# Reading a Minibinder Interface on Type III Pantothenate Kinase

The target is type III pantothenate kinase from Oscillospiraceae; the sequence shown may be one domain of it.

Target sequence: MQRGPPLNFMMEKALARLLGKPPMVVGPGVRTGLNIRLAVQSQVGADIVADAVAALEKFEPPIVTIDMGTATTIGVISEGRNYEGGMLLPGVNVSLEALSRRAAQLPAISLQHPKVLIGKTTEDCMRSGIVYGTAGMLDGVIDRIREQFSGRTLSVVATGGNAPVIVKYCRNKIVYDKYLLMDGLWAIYQKNK

Starting binder sequence: MSEKEKYKEFEEFYEFLMRLYKAGFLTLEQVIRNLEQFLEKIGNPELEAFFEANFGDGSLFRR

The predicted pose of the binder on its target:
Amino acid sequence: MQRGPPLNFMMEKALARLLGKPPMVVGPGVRTGLNIRLAVQSQVGADIVADAVAALEKFEPPIVTIDMGTATTIGVISEGRNYEGGMLLPGVNVSLEALSRRAAQLPAISLQHPKVLIGKTTEDCMRSGIVYGTAGMLDGVIDRIREQFSGRTLSVVATGGNAPVIVKYCRNKIVYDKYLLMDGLWAIYQKNK
Amino acid sequence: MSEKEKYKEFEEFYEFLMRLYKAGFLTLEQVIRNLEQFLEKIGNPELEAFFEANFGDGSLFRR
Repeated sequence: MQRGPPLNFMMEKALARLLGKPPMVVGPGVRTGLNIRLAVQSQVGADIVADAVAALEKFEPPIVTIDMGTATTIGVISEGRNYEGGMLLPGVNVSLEALSRRAAQLPAISLQHPKVLIGKTTEDCMRSGIVYGTAGMLDGVIDRIREQFSGRTLSVVATGGNAPVIVKYCRNKIVYDKYLLMDGLWAIYQKNK
Repeated sequence: MSEKEKYKEFEEFYEFLMRLYKAGFLTLEQVIRNLEQFLEKIGNPELEAFFEANFGDGSLFRR
């Protein structure tokens, strides 16, 4: 029986061949320029930090970041480059998968623009519920965050593969930035090179 | 940015992202996705072709 090497081993070998040297393995001593106001900083993923760094380069605080990937991560950034904290939710595809796995006779569907608000078929009900429901949740969360800032104008930026479908149905102004995470990682790289 | 400078920046950004991965701050999928996005922005057909050939098959990543 043939065994393949682990994915990360194969990727490291392929990149080493392209670049002509082995990849370097070190722990990060990473400057971010953020004041992180979380209770446990050791649990902050690089994606959360990078989204915030990129957002601060592009928008004026207070800022809300919405990263719609495997999880939906909402971050809040205030003046003085303070990362105030955030919210974690299941991602849209995780929620759709959970629905079809836990309720009998529901099909697996992909995330798409709903045809109608009030569905009349199983698929239309599922699609409308997830898209309008997620958009409504984001609007409700943004409105509550705005109240924490005494009604000030928020800069709201969204990223992640599911964001384009969802943000269209939000009532709040949300800027979509496909490259937010990568731009943030690049900015952090520049600060530490 | 010259083509040689693009290769150097790709290598250095890759090494930085791999440091974050090894420290547990990124997943390997995040490293690959962000390298792909970097290549999309800087535009280098040779690196893009290499990346697609080595990392872009459907068994490694979903799009």

Everything below is computed, not measured: the structures are predicted, and each outcome is a prediction model's judgement of the interface, with no binding assay behind it.

## 1. F25Q

Problem: Phe25 of the binder sits in the loop between its first two helices. The substitution F25Q swaps a large aromatic side chain for a polar amide. Indicate whether F25Q is predicted to raise, lower or preserve binding to the target.

Solution: It is predicted to raise it, and the variant becomes the new parent. In the starting design, the backbone of Phe25 hydrogen-bonds with the backbone of the target's Ala46, and the ring adds no listed contact. Gln25 keeps that bond, while its side chain hydrogen-bonds to the backbone of target Val26 and Val44 and rests against Val25, Val26 and Ala46. An amide can satisfy exposed backbone polar groups where a phenyl ring cannot, which probably helps. The whole pose also shifts, and binder Glu11 and Glu15 gain salt bridges with target Arg17, so the loop may not deserve all the credit.

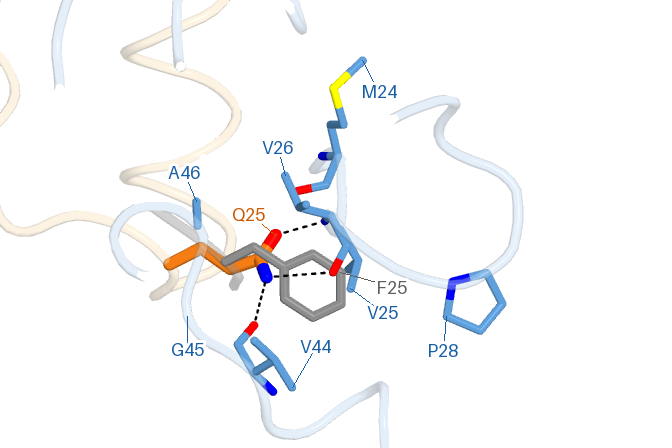
Close-up of F25Q, with the old side chain in gray, the new one in orange and target residues in blue, including Val25, Val26, Val44 and Ala46. Only one of the repeated predictions is pictured each time, with dashes for its possible hydrogen bonds; the text follows the consensus of the predictions, so the two can differ.

## 2. K22E and F38V

Problem: Lys22 lies near the end of the binder's first helix, and Phe38 lies in its second. One variant carries both K22E, which reverses a charge, and F38V, which shrinks an aromatic residue. Is predicted binding to the target preserved?

Solution: No, it is predicted to be reduced, so the parent stays as it was. In the parent, the Lys22 side chain hydrogen-bonds to the backbone of target Leu18 and lies along that residue; Glu22 keeps only the second contact. Phe38 touches target Met182 and Trp186, whereas Val38 reaches only Met182. A smaller side chain without a ring plausibly gives up useful contact with the tryptophan, but the pair does not show which substitution costs more.

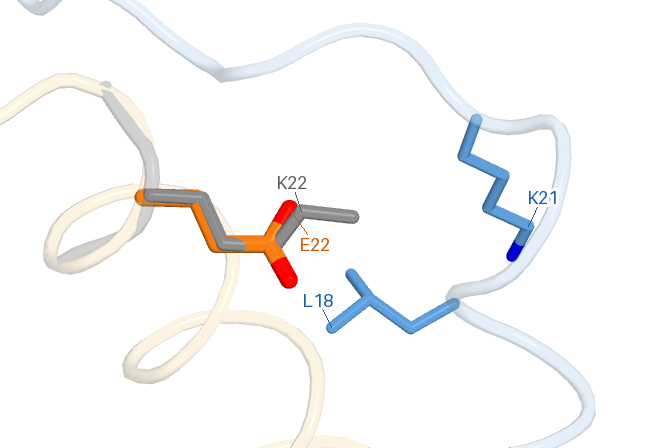
Close-up of K22E, with target residues Leu18 and Lys21.

## 3. F16L and L17Q

Problem: Phe16 and Leu17 are neighbors in the middle of the first helix. F16L trades an aromatic side chain for a smaller aliphatic one, and L17Q trades an aliphatic one for an amide. Does the double substitution leave predicted binding intact?

Solution: No, it is predicted to impair binding severely, and the parent is kept. In the parent, Phe16 packs against target Met24, Ile188 and Tyr189, and Leu17 against Leu185. The model can no longer place the variant on the target with any certainty, so there are no new contacts to read. Putting a polar amide where leucine met leucine is a likely part of the problem, as is the loss of the ring, though the two effects cannot be separated here.

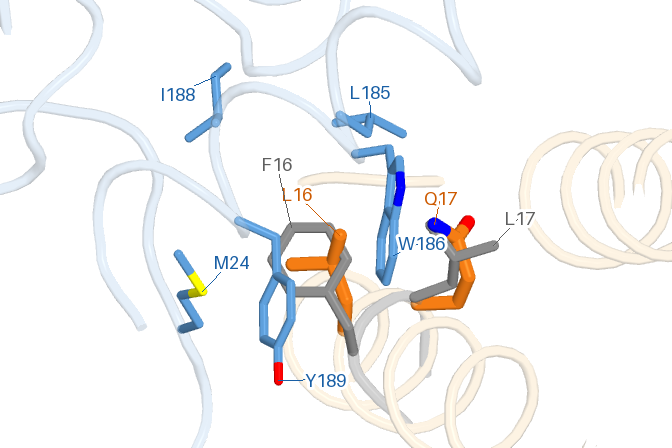
Close-up of F16L and L17Q, with target residues including Met24, Leu185, Ile188 and Tyr189.

## 4. M18L

Problem: Met18 is the next residue along the first helix. M18L exchanges one nonpolar side chain for another of similar size. Relative to the parent, would M18L be expected to raise or lower binding to the target?

Solution: Neither; predicted binding is about the same, and the parent is retained. Met18 packs against target Leu18, and Leu18 of the binder does the same. Because both side chains are nonpolar, the swap probably preserves the character of this contact. Nearby, binder Lys22 stops touching target Leu18 and instead hydrogen-bonds to the backbone of target Lys21, with no clear net effect.

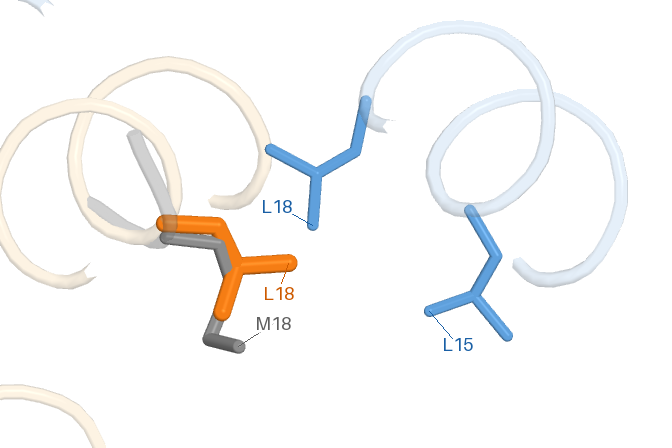
Close-up of M18L, with target residues Leu15 and Leu18.

## 5. L17R and L20A

Problem: Leu17 and Leu20 are both on the first helix, about one turn apart. L17R introduces a long, positively charged side chain, and L20A cuts a leucine down to a methyl group. Indicate whether this variant is predicted to raise, lower or preserve binding.

Solution: It is predicted to lower it by a large margin, so the parent is unchanged. Leu17 packs against target Leu185, and Leu20 against target Met24 and Ala46. The variant gets no trustworthy placement, so its new contacts are unknown. A charge facing a leucine and the loss of nonpolar bulk are both plausible causes, and this variant does not divide the blame between them.

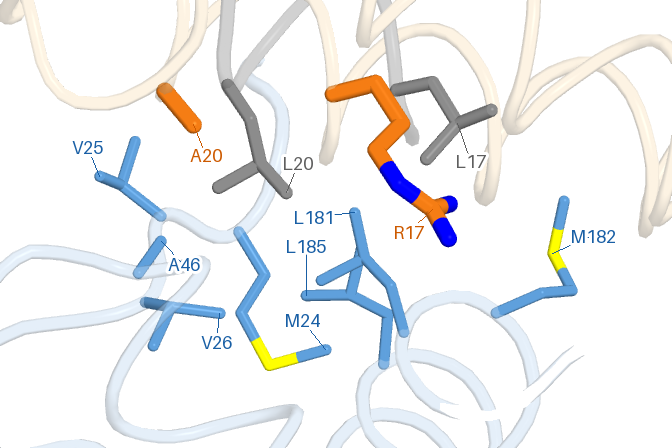
Close-up of L17R and L20A, with target residues including Met24, Ala46 and Leu185.

## 6. Y14F and L26K

Problem: Tyr14 is on the first helix, and Leu26 is in the loop that follows it. Y14F removes a hydroxyl group, while L26K replaces a nonpolar side chain with a charged one. Is predicted binding preserved in this variant?

Solution: No, it is predicted to be reduced, and the parent carries on. Tyr14 packs against target Met11, Ala14 and Leu15; Phe14 keeps Met11 and Leu15 but loses Ala14. Leu26 packs against target Ala46 and Leu185, and Lys26 gives this up for a salt bridge with Asp47. The new charge pair apparently does not repay the lost contacts, which also include a hydrogen bond from binder Glu9 to target Tyr189. The share due to each substitution is unresolved.

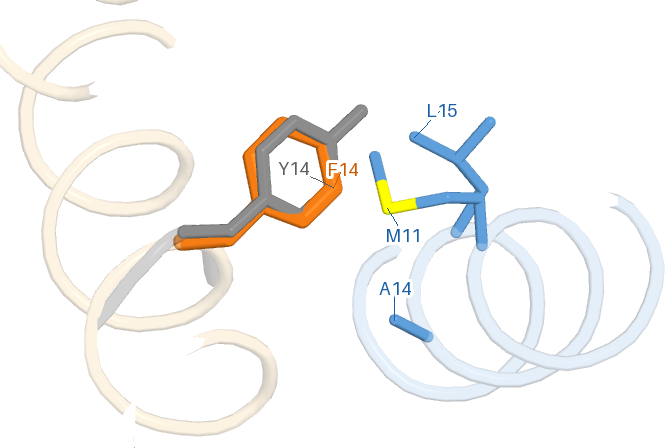
Close-up of Y14F, with target residues Met11, Ala14 and Leu15.

## 7. E15D and L20M

Problem: Glu15 and Leu20 both belong to the first helix. E15D keeps the negative charge on a shorter side chain, and L20M keeps a nonpolar side chain but changes its shape. Does the pair leave predicted binding intact?

Solution: Yes, it is predicted to be essentially untouched, and the parent stays in place. Glu15 forms salt bridges with target Arg17 and Lys21; Asp15 holds only the one with Lys21. Leu20 packs against Met24 and Ala46, while Met20 packs against Met24, Val26 and Leu185. Keeping the charge at one position and the nonpolar character at the other may explain the tolerance, even though binder Gln25 loses its hydrogen bonds to Val44 and Ala46.

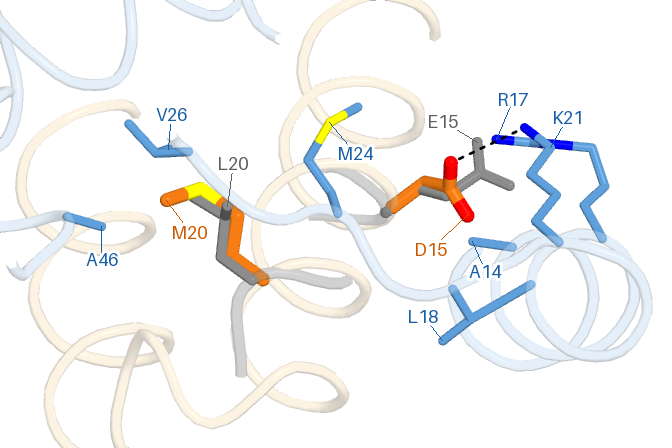
Close-up of E15D and L20M, with target residues including Arg17, Lys21, Met24, Val26 and Ala46.

## 8. F38E

Problem: Phe38, on the second helix, is now changed alone. F38E replaces its ring with a negatively charged carboxylate. Relative to the parent, would F38E be expected to raise or lower binding?

Solution: Lower it, most likely, and by a large margin; the parent is not replaced. Phe38 packs against target Met182 and Trp186. With Glu38, the predicted complex loses its definition, and no contact can be read reliably. Since this is the only substitution, the predicted loss belongs to it. A charged group is a poor match for a patch made of methionine and tryptophan, which is the likely reason.

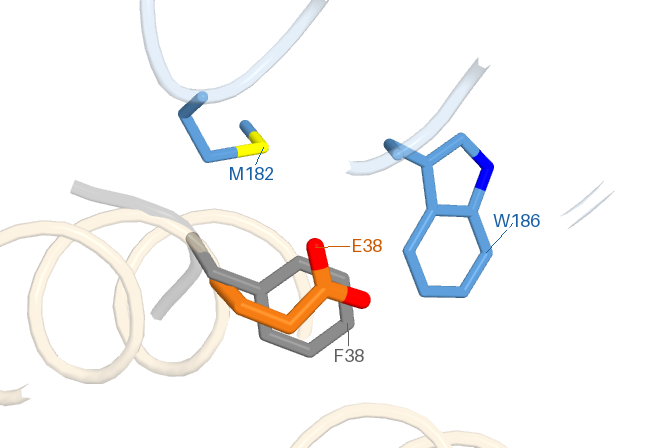
Close-up of F38E, with target residues Met182 and Trp186.

## 9. T27S and N34S

Problem: Thr27 is in the loop before the second helix, and Asn34 is within that helix. T27S and N34S each leave a small hydroxyl-bearing side chain. Indicate whether the variant is predicted to raise, lower or preserve binding.

Solution: It is predicted to raise it, and this variant becomes the parent. Residue 27 has no steady contact with the target before or after. Asn34 packs against target Leu181, Met182 and Leu185 and hydrogen-bonds to the backbone of Met182, while Ser34 touches only Met182. The direct contacts therefore shrink, yet binder Arg33 gains a salt bridge with target Asp67 and Gln30 gains contact with Leu181. Those gains may account for the improvement, but credit cannot be assigned to either serine alone.

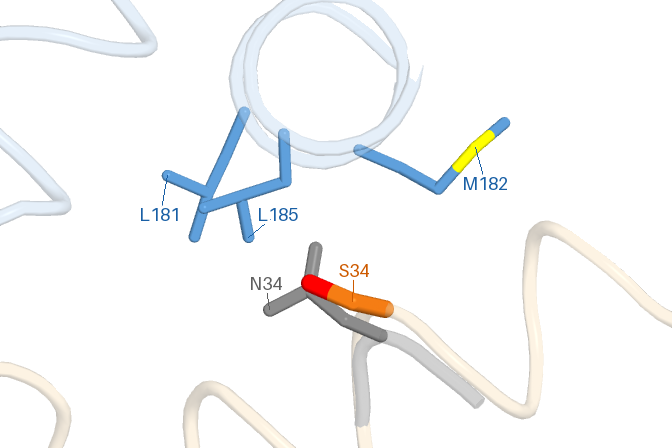
Close-up of N34S, with target residues Leu181, Met182 and Leu185.

## 10. Q30M and E40Q

Problem: Gln30 and Glu40 sit toward opposite ends of the second helix. Q30M removes a polar amide, and E40Q removes a negative charge. Is predicted binding to the target preserved?

Solution: No, it is predicted to be reduced, so the parent holds. Gln30 hydrogen-bonds to target Asp47 and also packs against Asp47 and Leu181; Met30 keeps the packing but not the bond. Glu40 has a salt bridge with target Lys178 and a hydrogen bond to Tyr179, and Gln40 keeps only the latter. Losing these polar and charged partnerships is a reasonable explanation, with the two contributions still entangled.

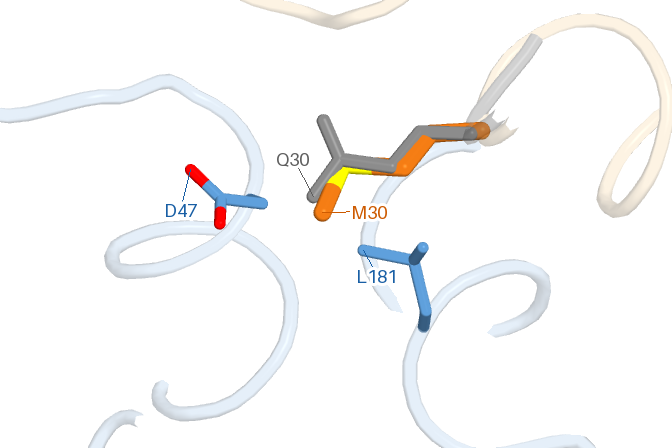
Close-up of Q30M, with target residues Asp47 and Leu181.

## 11. E9A and Q37A

Problem: Glu9 is on the first helix and Gln37 on the second. E9A and Q37A both trim a polar side chain to a methyl group. Does this variant leave predicted binding intact?

Solution: Yes, and it is predicted to improve it, so the variant becomes the parent. Glu9 packs against target Trp186 and forms a salt bridge with Lys193; Ala9 has only a faint contact with Trp186. Gln37 loses its hydrogen bond to the backbone of Lys178, but Ala37 still packs against Tyr179 and Met182. On paper, more contact is lost than gained at these positions, so the contacts do not explain the improvement. Nor does the pair reveal which alanine matters.

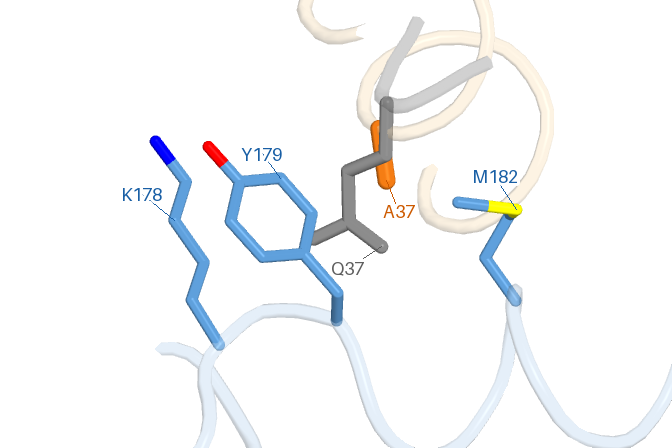
Close-up of Q37A, with target residues Lys178, Tyr179 and Met182.

## 12. E15D and K41R

Problem: Glu15 on the first helix becomes aspartate again, this time alongside K41R on the second helix. Both substitutions conserve charge. Relative to the parent, would the variant be expected to raise or lower binding?

Solution: Neither; it would likely leave binding about the same, and the parent remains. Asp15 keeps the salt bridge with target Lys21 but drops the one with Arg17. Lys41 packs against Tyr179 and Met182 and pairs with Asp183; Arg41 keeps Met182 and the salt bridge. Retained charge at both positions is the probable reason for the small effect.

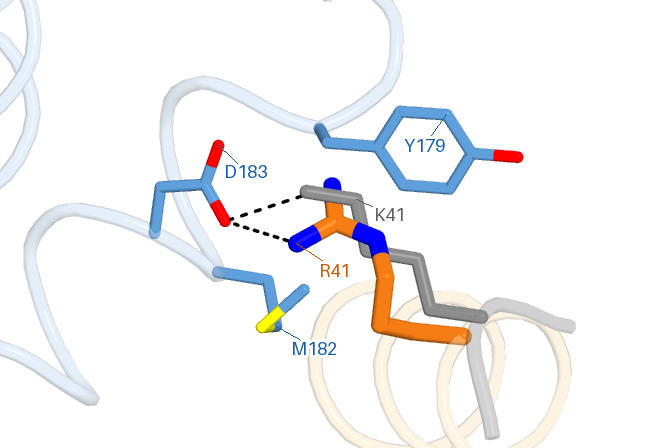
Close-up of K41R, with target residues Tyr179, Met182 and Asp183.

## 13. L28E and E48M

Problem: Leu28 begins the second helix, and Glu48 is on the third. L28E makes one position charged, while E48M makes the other nonpolar. Indicate whether predicted binding rises, falls or holds steady.

Solution: It is predicted to rise, and the variant becomes the parent. Neither position has a steady contact with the target before or after the change. Elsewhere, binder Tyr7 loses contact with target Met10, and binder Lys22 with target Pro23. Nothing in the contacts accounts for the gain, and the two substitutions were not separated, so the cause remains open.

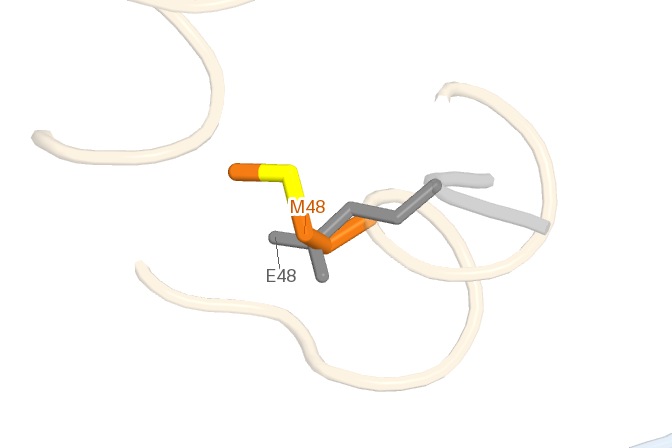
Close-up of E48M, where no target residue is close enough to be drawn.

## 14. K22A and F50W

Problem: Lys22 is near the end of the first helix, and Phe50 is on the third. K22A removes a long charged side chain, and F50W enlarges an aromatic one. Is predicted binding preserved in this variant?

Solution: Yes, it is predicted to be essentially preserved, and the parent is kept. Lys22 hydrogen-bonds to the backbone of target Leu18, a contact Ala22 cannot make. Phe50 packs against target Leu7, Asn8 and Met11; Trp50 stays against Leu7 and Met11 and hydrogen-bonds to Asn8. The retained aromatic contact and new hydrogen bond may offset the loss at position 22.

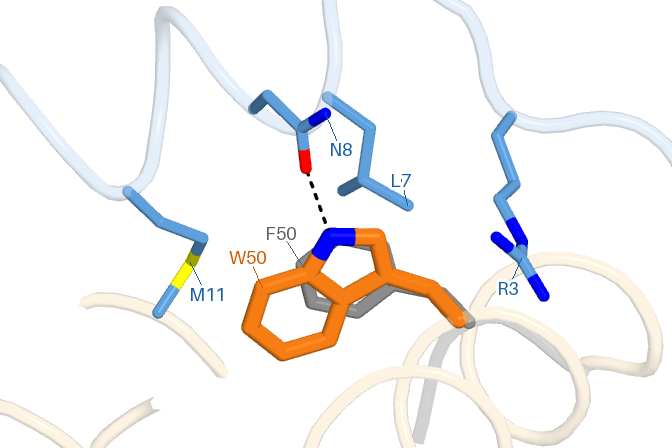
Close-up of F50W, with target residues including Leu7, Asn8 and Met11.

## 15. F16D and A49S

Problem: Phe16 is at the center of the first helix, and Ala49 is on the third. F16D puts a negative charge in place of a ring, and A49S adds a hydroxyl group. Does the pair leave predicted binding intact?

Solution: No, it is predicted to impair binding greatly, and the parent stands. Phe16 packs against target Met24, Leu185, Ile188 and Tyr189, while Ala49 has no steady target contact. The variant's own placement is too uncertain to interpret. A charge set among mostly nonpolar residues is the likelier cause, although A49S was not tested separately.

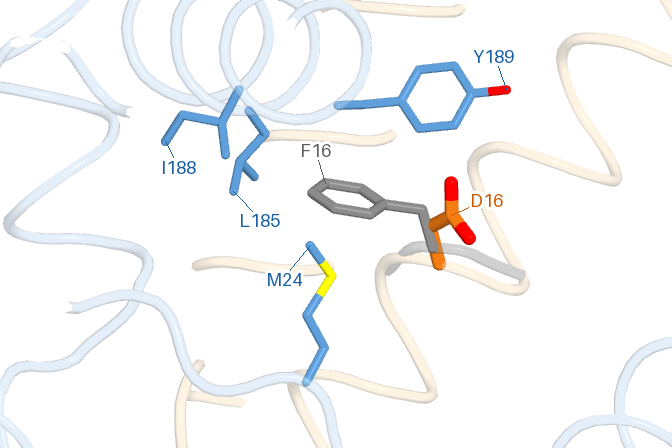
Close-up of F16D, laid onto the earlier design's pose, with target residues Met24, Leu185, Ile188 and Tyr189.

## 16. F38K and K41H

Problem: Phe38 and Lys41 are one turn apart on the second helix. F38K brings in a positive charge, and K41H replaces lysine with a ring that is often uncharged. Relative to the parent, would the variant be expected to raise or lower binding?

Solution: Lower it, most likely, and by a large margin; the parent does not change. Lys38 still lies against target Met182 and Trp186, as Phe38 does. His41 keeps contact with Tyr179 and Met182 but loses the salt bridge with Asp183. Charge in place of an aromatic ring, together with the lost salt bridge, could explain the drop, and the individual costs are unknown.

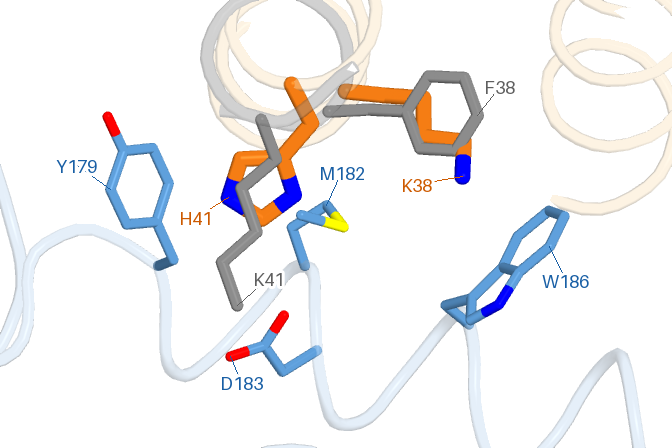
Close-up of F38K and K41H, with target residues Tyr179, Met182, Asp183 and Trp186.

## 17. E15Q and E29K

Problem: Glu15 is on the first helix, and Glu29 is near the start of the second. E15Q neutralizes one negative charge, and E29K reverses another. Indicate whether the variant is predicted to raise, lower or preserve binding.

Solution: It is predicted to lower it, so the parent is carried forward unchanged. Glu15 has salt bridges with target Arg17 and Lys21; Gln15 lies against Ala14 and Arg17 without either bridge. Glu29 only grazes Gly69 and Thr70, and Lys29 only Thr70. Loss of the charge pairing at position 15 is the more visible change, but E29K may contribute too.

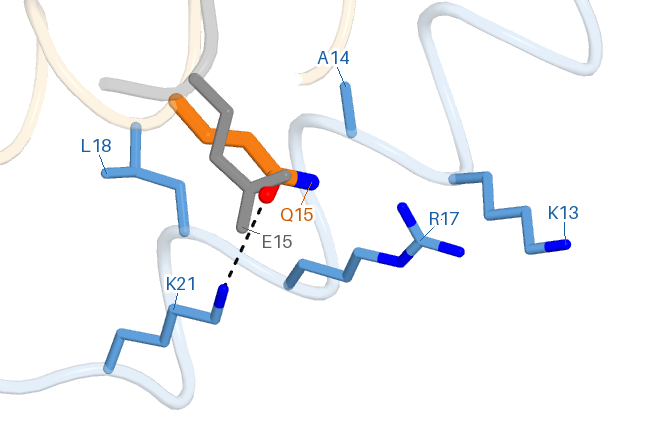
Close-up of E15Q, with target residues including Ala14, Arg17, Leu18 and Lys21.

## The final design

The best design overall is the parent left after the last variant. It combines F25Q, T27S, N34S, E9A, Q37A, L28E and E48M, and it is predicted to bind far better than the starting design.

Final binder sequence: MSEKEKYKAFEEFYEFLMRLYKAGQLSEEQVIRSLEAFLEKIGNPELMAFFEANFGDGSLFRR

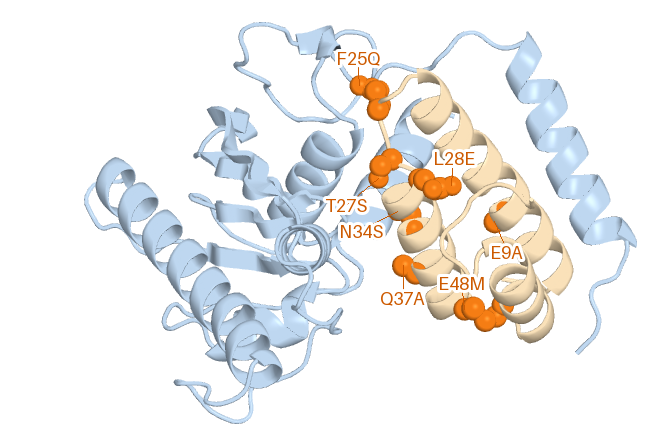
The whole final complex, with the target in pale blue, the binder in pale orange and the side chains that differ from the start as orange spheres.

## What this target wants from a binder

The predictions favor a nonpolar core on the binder's first two helices. Position 38 has the clearest evidence: it wants an aromatic ring against target Met182 and Trp186. Glutamate alone is predicted to be very damaging there, and valine and lysine also accompany losses. Position 16 appears to want phenylalanine, and position 17 a nonpolar side chain facing Leu185, though every test of these two included a second substitution. Position 20 tolerates methionine; alanine there was tried only beside the harmful-looking L17R. Position 18 accepts either methionine or leucine, and position 50 accepts either phenylalanine or tryptophan.

Around that core, charge should complement the target. Position 15 favors a negative side chain near Arg17 and Lys21: aspartate is tolerated, while glutamine appears in a weaker variant. Position 41 favors a positive one near Asp183. Gln30 and Glu40 are worth keeping as a pair, since their individual values are unknown. Lys22 seems less essential, because alanine is tolerated there alongside F50W.

In the loop, Gln25 suits the exposed backbone of Val26 and Val44, and leucine looks safer than lysine at position 26. Small residues at positions 9, 34 and 37 belong to improved designs, but their separate effects are unproven, as are those of Glu28 and Met48. Above all, the predictions advise against placing charge in the patch formed by Met182, Leu185 and Trp186, and against assuming that more contacts always mean a better design.